# Nanobody substitutions against a DUF5071 domain-containing protein

The target is a DUF5071 domain-containing protein from Paenibacillaceae.

Target sequence: MDIKELVPKHKSDFDRINDLKKLSLDQIRPILPDLLEWLQDINWPIAIEVEEILIGFQEELVPHLKNIFNVVDGQWKYFLLYGLIKRLPDEVLVELKEDLERMLYYPTRDEIDEELDDILKKLLQRIM

Starting nanobody, numbered sequentially along the chain: EVQLVESGGGLVQAGGSLRLSCVASGISLKNHVNAWYRQPPGNERDWVATIFRGSTNYADSVKGRFTVSRDNAKNTLYLQMNSLEPEDTATYYCWDWFERIWGQGTLVTVSS

All structures and binding outcomes here are computed predictions, not measurements.

## Design 1: Val33→Leu

Problem: Binder Val33, in CDR1, rests against target Ile42 and Trp44. In the model, does Val33→Leu tighten or loosen the complex?

Solution: Neither; predicted binding is about the same, so the starting design remains the current lead. Leu33 keeps Ile42 but loses Trp44, while binder Asn57 reaches Trp44 and binder Arg100 gains a salt bridge to target Glu52. These changes may offset one another.

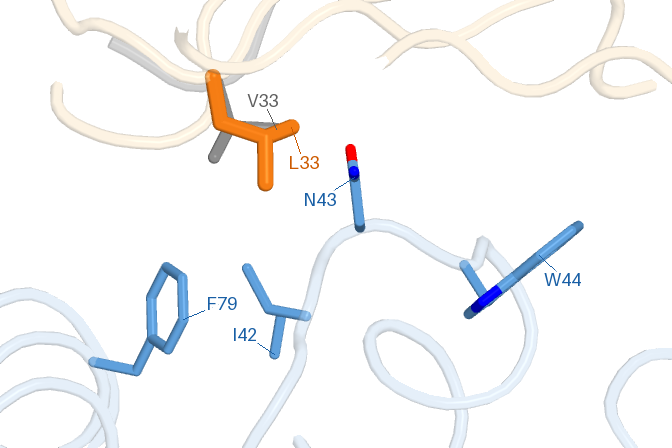
Val33→Leu near target Ile42, Asn43, Trp44 and Phe79, with the old side chain gray, the new one orange and target residues blue. Throughout, dashed lines are the polar contacts of just the one model drawn; the text counts only contacts that most of the models share.

## Design 2: Asn31→Ile

Problem: The backbone of CDR1 Asn31 hydrogen-bonds to target Tyr78. Is the Asn31→Ile variant predicted to bind worse than the current lead?

Solution: No, it is about equivalent and is not kept. Ile31 makes the same backbone bond, which probably explains why the side chain matters little.

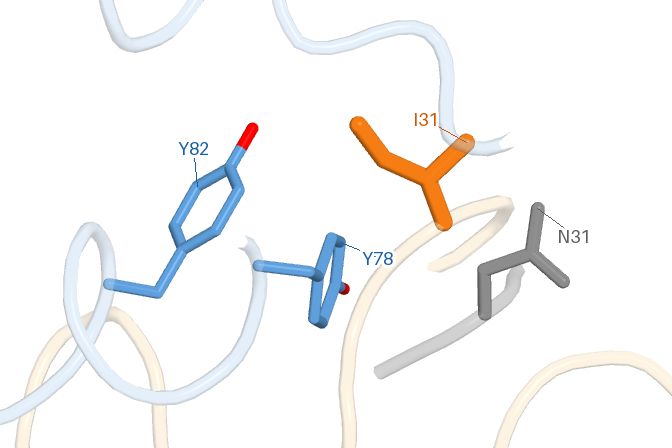
Asn31→Ile beside target Tyr78 and Tyr82.

## Design 3: Arg53→Tyr

Problem: Arg53, in CDR2, forms a salt bridge with target Glu114. Evaluate Arg53→Tyr against the current lead.

Solution: It is predicted to underperform by a wide margin and is discarded. The model cannot place it reliably. Tyrosine cannot supply the salt bridge, and its rigid ring may also fit poorly.

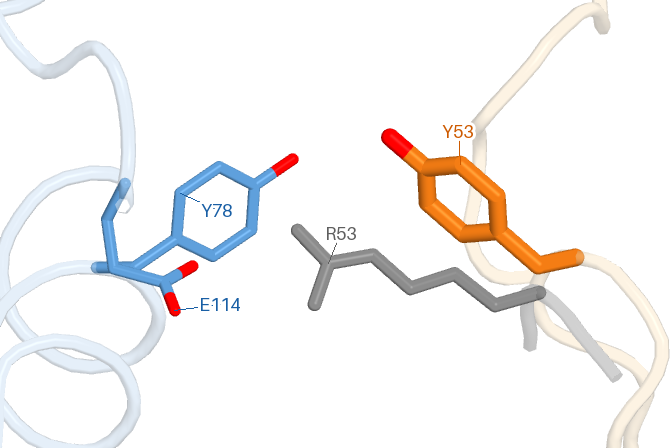
Arg53→Tyr with target Tyr78 and Glu114.

## Design 4: Val33→Phe

Problem: Binder Val33 touches target Ile42 and Trp44. Does Val33→Phe tighten or loosen the modelled complex?

Solution: It loosens it, and valine stays. No dependable binding geometry emerges. Since leucine is tolerated, the aromatic ring may simply be too bulky.

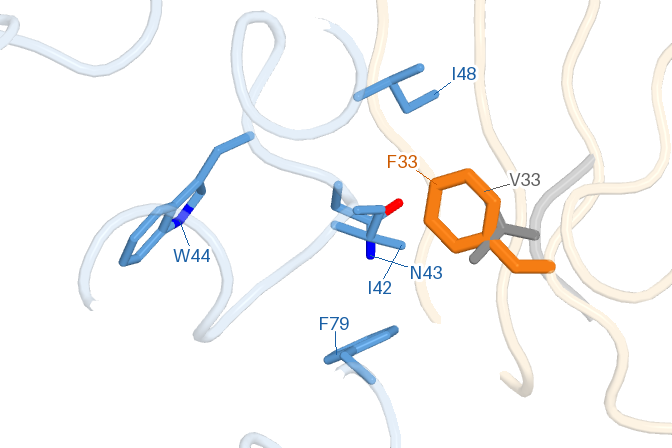
Val33→Phe among target Ile42, Asn43, Trp44, Ile48 and Phe79.

## Design 5: Phe52→Asp

Problem: CDR2 Phe52 lies against target Tyr78 and Phe79. Is the Phe52→Asp variant expected to bind worse than the current lead?

Solution: Yes, far worse in the prediction, so it is dropped. Its placement is uncertain, but a small, charged side chain is probably a poor partner for two aromatic rings.

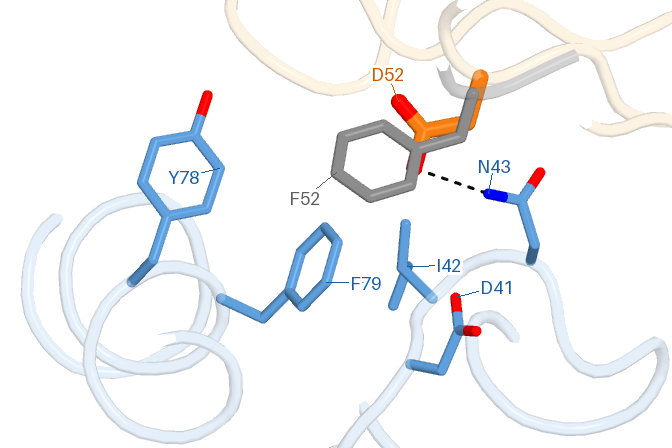
Phe52→Asp near target Ile42, Asn43, Tyr78 and Phe79.

## Design 6: Val33→Tyr/Thr50→Ile/Trp95→Ile/Trp97→Lys

Problem: Binder Val33 meets target Ile42 and Trp44, and CDR2 Thr50 grazes Trp44. In CDR3, Trp95 touches target Trp44 and Ile48, while Trp97 contacts Trp44, Phe79, Tyr82 and Gly83 and hydrogen-bonds to Glu51. Evaluate the four substitutions together.

Solution: The design is predicted to fall far below the current lead and is set aside. It has no reliable docked position. Crowding at 33 and a charge on a largely nonpolar surface are plausible causes, but no substitution can be singled out.

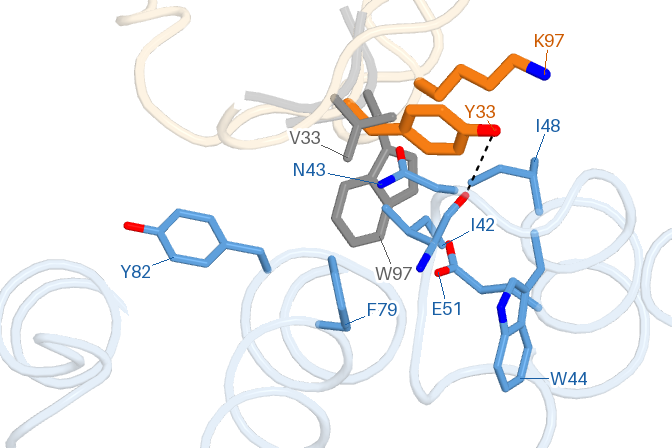
Val33→Tyr/Trp97→Lys with target Ile42, Trp44, Glu51, Phe79 and Tyr82.

## Design 7: Val33→Ile/Phe98→Tyr/Glu99→Gln/Arg100→Thr

Problem: Binder Val33 touches target Ile42 and Trp44. In CDR3, Phe98 meets target Tyr78 and Tyr82 and bonds through its backbone to Lys86, Glu99 has no stable partner, and Arg100 pairs with target Glu51 near the like-charged Arg87. Do these substitutions tighten or loosen the modelled complex?

Solution: They loosen it greatly and are not kept. The model settles on no trustworthy arrangement. Losing the Arg100 salt bridge may contribute, though the four effects cannot be separated.

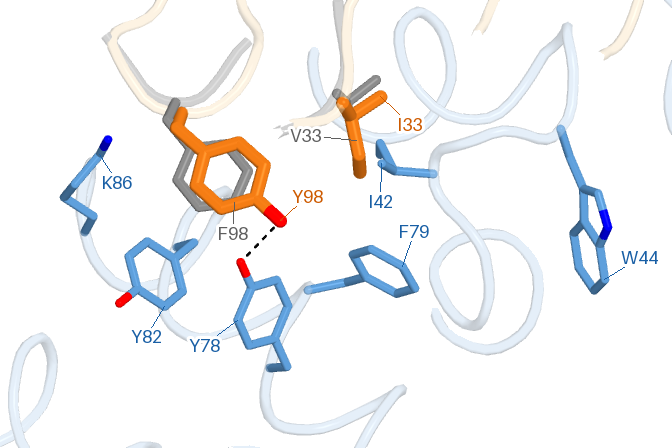
Phe98→Tyr/Val33→Ile with target Ile42, Trp44, Tyr78, Tyr82 and Lys86.

## Design 8: Thr50→Met

Problem: Binder Thr50 only brushes target Trp44. Is the Thr50→Met variant predicted to bind worse than the current lead?

Solution: No, it is predicted to bind better and becomes the current lead. Met50 contacts target Asn43, Trp44, Pro45 and Ile48. Binder Ile51 gains a backbone hydrogen bond to Asn43, and binder Asn57 meets Trp44. The long, flexible side chain probably fills space that threonine leaves empty.

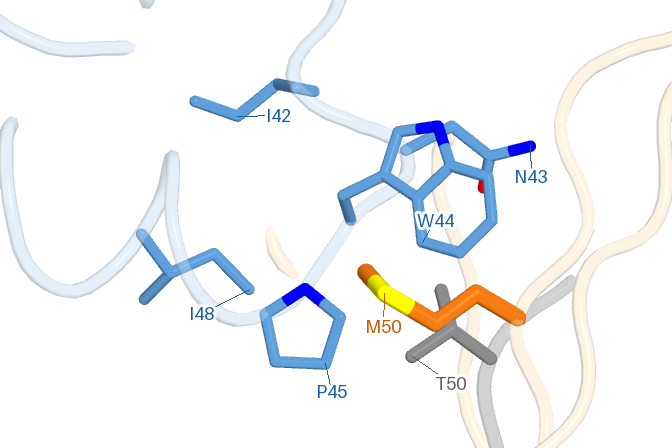
Thr50→Met beside target Asn43, Trp44, Pro45 and Ile48.

## Design 9: Val33→Asn

Problem: In the current lead, binder Val33 touches target Ile42. Evaluate Val33→Asn.

Solution: It is expected to underperform badly, so valine stays. The model finds no convincing placement. Asparagine is close to leucine in size, which suggests that its polarity is the difficulty beside Ile42.

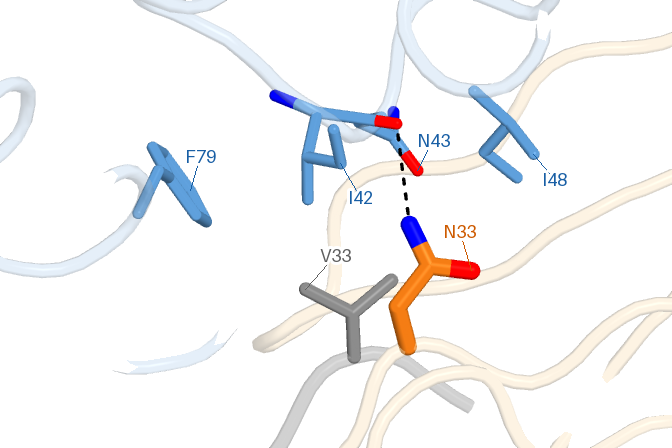
Val33→Asn near target Ile42, Asn43, Ile48 and Phe79.

## Design 10: Trp97→Ile

Problem: Binder Trp97 now contacts target Ile42, Glu51, Phe79, Tyr82 and Gly83, with a hydrogen bond to Glu51. Does Trp97→Ile tighten or loosen the modelled complex?

Solution: It tightens it, and this design becomes the current lead. Ile97 touches only target Ile48, which binder Met50 releases. However, binder Phe98 spreads onto target Ile42 and Phe79, and binder Arg100 adds a salt bridge to target Glu52. The smaller residue may let its neighbors settle better, although the contacts alone do not clearly explain the gain.

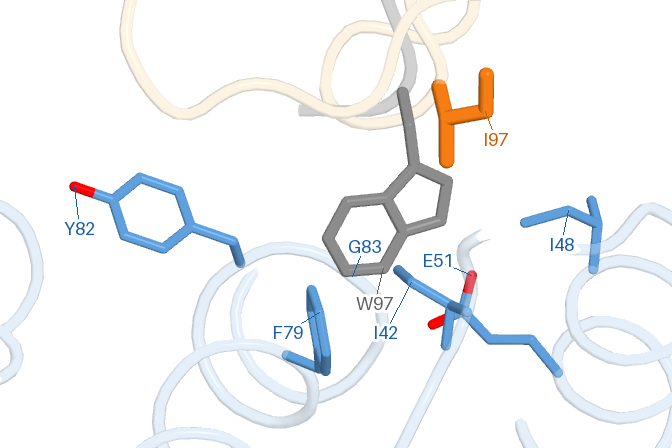
Trp97→Ile among target Ile42, Ile48, Glu51, Phe79, Tyr82 and Gly83.

## Design 11: Met50→Ile

Problem: Binder Met50 lies against target Asn43, Trp44 and Pro45. Is the Met50→Ile variant predicted to bind worse than the current lead?

Solution: Yes, much worse in the model, so methionine stays. Ile50 keeps Trp44 and Pro45 but misses Asn43. Binder Ile51 loses its bond to Asn43, and binder Val33 and Trp47 lose target Ile42 and Trp44, respectively. Like threonine, isoleucine branches near the backbone and probably lacks the necessary reach.

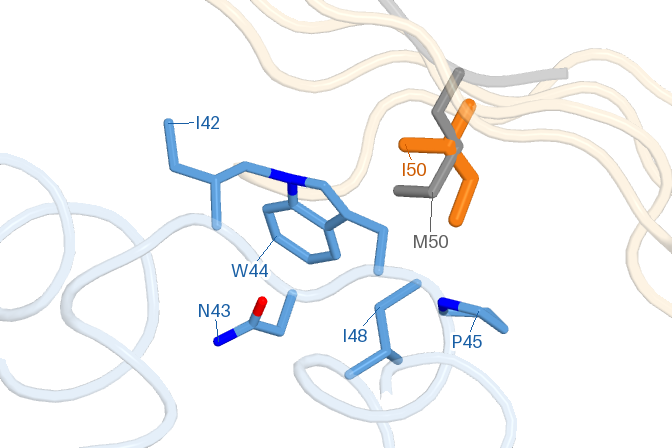
Met50→Ile beside target Asn43, Trp44, Pro45 and Ile48.

## Design 12: Phe52→Leu

Problem: Binder Phe52 now touches target Asn43, Tyr78 and Phe79. Evaluate Phe52→Leu against the current lead.

Solution: It is predicted to do far worse and is discarded. Leu52 retains Tyr78 and Phe79, but the nanobody shifts. Binder Met50 trades target Asn43 and Pro45 for Ile42, and binder Trp47 leaves Pro45. New contacts, including binder Tyr37 with target Trp44, evidently do not compensate. Together with the aspartate result, this suggests that the flat ring matters beyond being nonpolar.

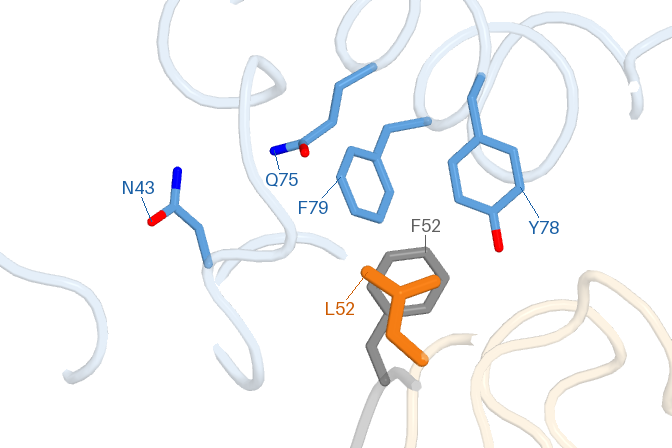
Phe52→Leu with target Asn43, Gln75, Tyr78 and Phe79.

## Design 13: Arg53→Ser/Phe98→Gln/Glu99→Gln/Arg100→Ile

Problem: Binder Arg53 forms a salt bridge with target Glu114, Glu99 with target Lys86, and Arg100 with target Glu51 and Glu52, close to Arg87. Binder Phe98 touches target Ile42, Tyr78, Phe79 and Tyr82 and bonds through its backbone to Lys86. Do these substitutions tighten or loosen the modelled complex?

Solution: They loosen it sharply, and the current lead stands. No credible docking emerges. Removing all these salt bridges at once is a likely cause, but individual costs are unknown.

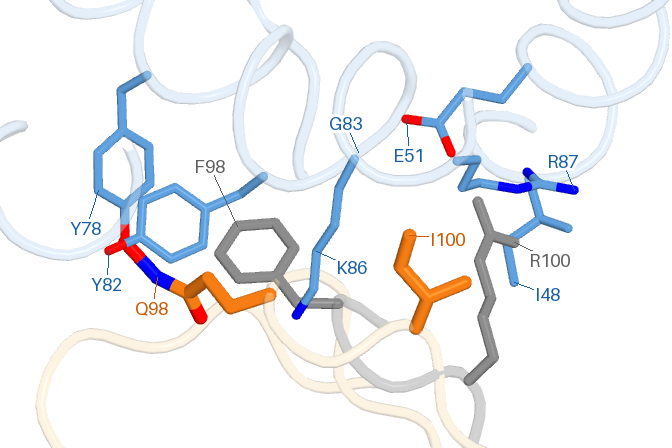
Phe98→Gln/Arg100→Ile near target Glu51, Tyr78, Tyr82, Lys86 and Arg87.

## Design 14: Val33→Leu/Gly54→Asp/Ile97→Trp/Phe98→Asn

Problem: Binder Val33 touches target Ile42, CDR2 Gly54 has no stable partner, and Ile97 meets target Ile48. Binder Phe98 contacts target Ile42, Tyr78, Phe79, Tyr82 and, through its backbone, Lys86. Is this variant predicted to bind worse than the current lead?

Solution: No, the prediction is better, and all four substitutions carry forward. Leu33 touches target Ile42 and Asn43, while Asp54 makes no lasting contact. Trp97 covers target Ile42, Ile48, Phe79, Tyr82 and Gly83 and hydrogen-bonds to Glu51. Asn98 hydrogen-bonds to target Tyr78 and keeps Tyr82 and Lys86. Binder Ser55 bonds to target Asn43 as Ile51 and Phe52 release it, and Arg100 loses target Glu52.

Given design 10, positions 97 and 98 may work best with one large ring between them, though no substitution can be credited alone.

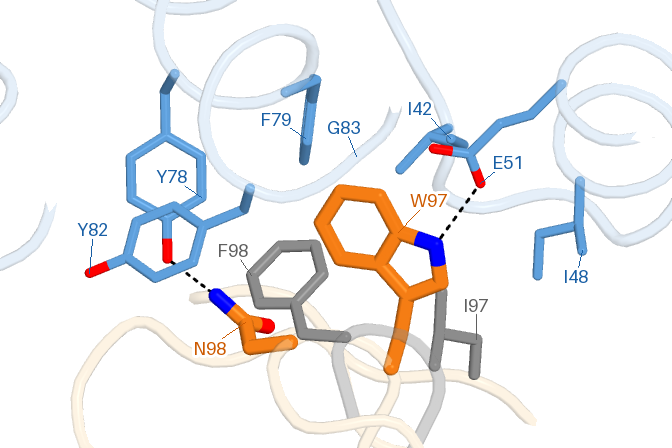
Phe98→Asn/Ile97→Trp among target Ile42, Ile48, Glu51, Tyr78, Phe79 and Tyr82.

## Design 15: Leu33→Lys

Problem: Binder Leu33 rests against target Ile42 and Asn43. Evaluate Leu33→Lys against the current lead.

Solution: It is predicted to underperform severely, so leucine stays. Lys33 keeps Ile42 and hydrogen-bonds to Asn43, but binder Met50 loses target Trp44 and Pro45, and binder Trp47 loses Pro45. Accommodating the long, charged side chain probably disturbs neighboring packing.

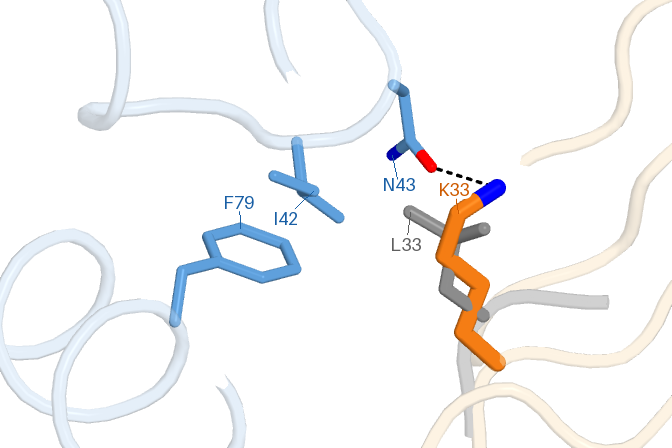
Leu33→Lys near target Ile42, Asn43 and Phe79.

## Design 16: Asn31→His/Arg53→Glu/Asn57→Asp/Trp95→Tyr

Problem: Binder Asn31 bonds through its backbone to target Tyr78, Arg53 pairs with target Glu114, and Trp95 touches target Ile48. CDR2 Asn57 meets target Trp44 and hydrogen-bonds to the Asn43 backbone. Do these substitutions tighten or loosen the modelled complex?

Solution: They loosen it and are not kept. His31 preserves the backbone bond and Asp57 forms a salt bridge with target Lys11, but Glu53 and Tyr95 have no stable partners. Binder Met50 loses target Asn43 and Pro45. The charge reversal near Glu114 and the lost packing may both contribute.

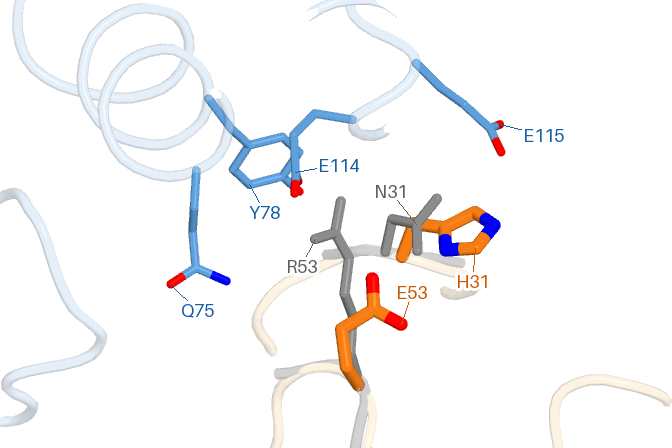
Asn31→His/Arg53→Glu with target Gln75, Tyr78, Glu114 and Glu115.

## The resulting nanobody

Design 14 is the best overall, with a confidently modelled interface and far better predicted binding than the start. Its net substitutions are Val33→Leu/Thr50→Met/Gly54→Asp/Phe98→Asn.

Final sequence: EVQLVESGGGLVQAGGSLRLSCVASGISLKNHLNAWYRQPPGNERDWVAMIFRDSTNYADSVKGRFTVSRDNAKNTLYLQMNSLEPEDTATYYCWDWNERIWGQGTLVTVSS

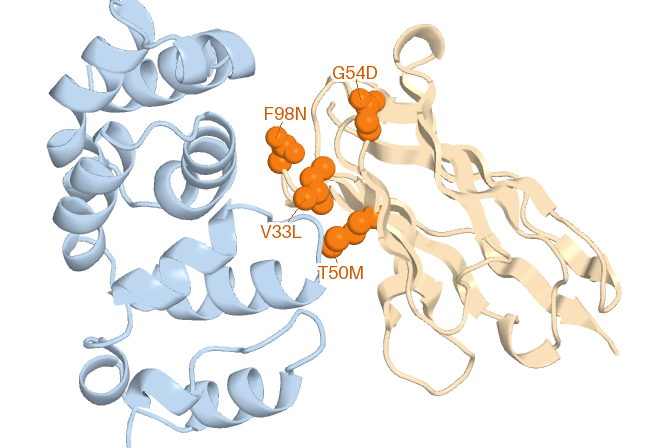
The final complex, with the target pale blue, the binder pale orange and side chains that differ from the start as orange spheres.

## What the predictions favor

Along target residues 42 to 48, the predictions favor well-fitted nonpolar side chains: valine or leucine at binder position 33 and flexible methionine at 50, supported by Trp47 and Trp95. Binder Ser55 and Asn57 add hydrogen bonds to target Asn43.

Against the target helix bearing Tyr78, Phe79 and Tyr82, they favor phenylalanine at binder position 52 and one large ring at 97 or 98, with Trp97 and Asn98 in the best design. Binder position 31 contributes through its backbone and tolerates isoleucine.

The best design also pairs binder Arg53 with target Glu114, Glu99 with Lys86, and Arg100 with Glu51, although only Arg53 is tested alone.

The predictions argue against aromatic, polar or charged residues at binder position 33, short branched ones at 50, losing the ring at 52, and stripping away the salt bridges.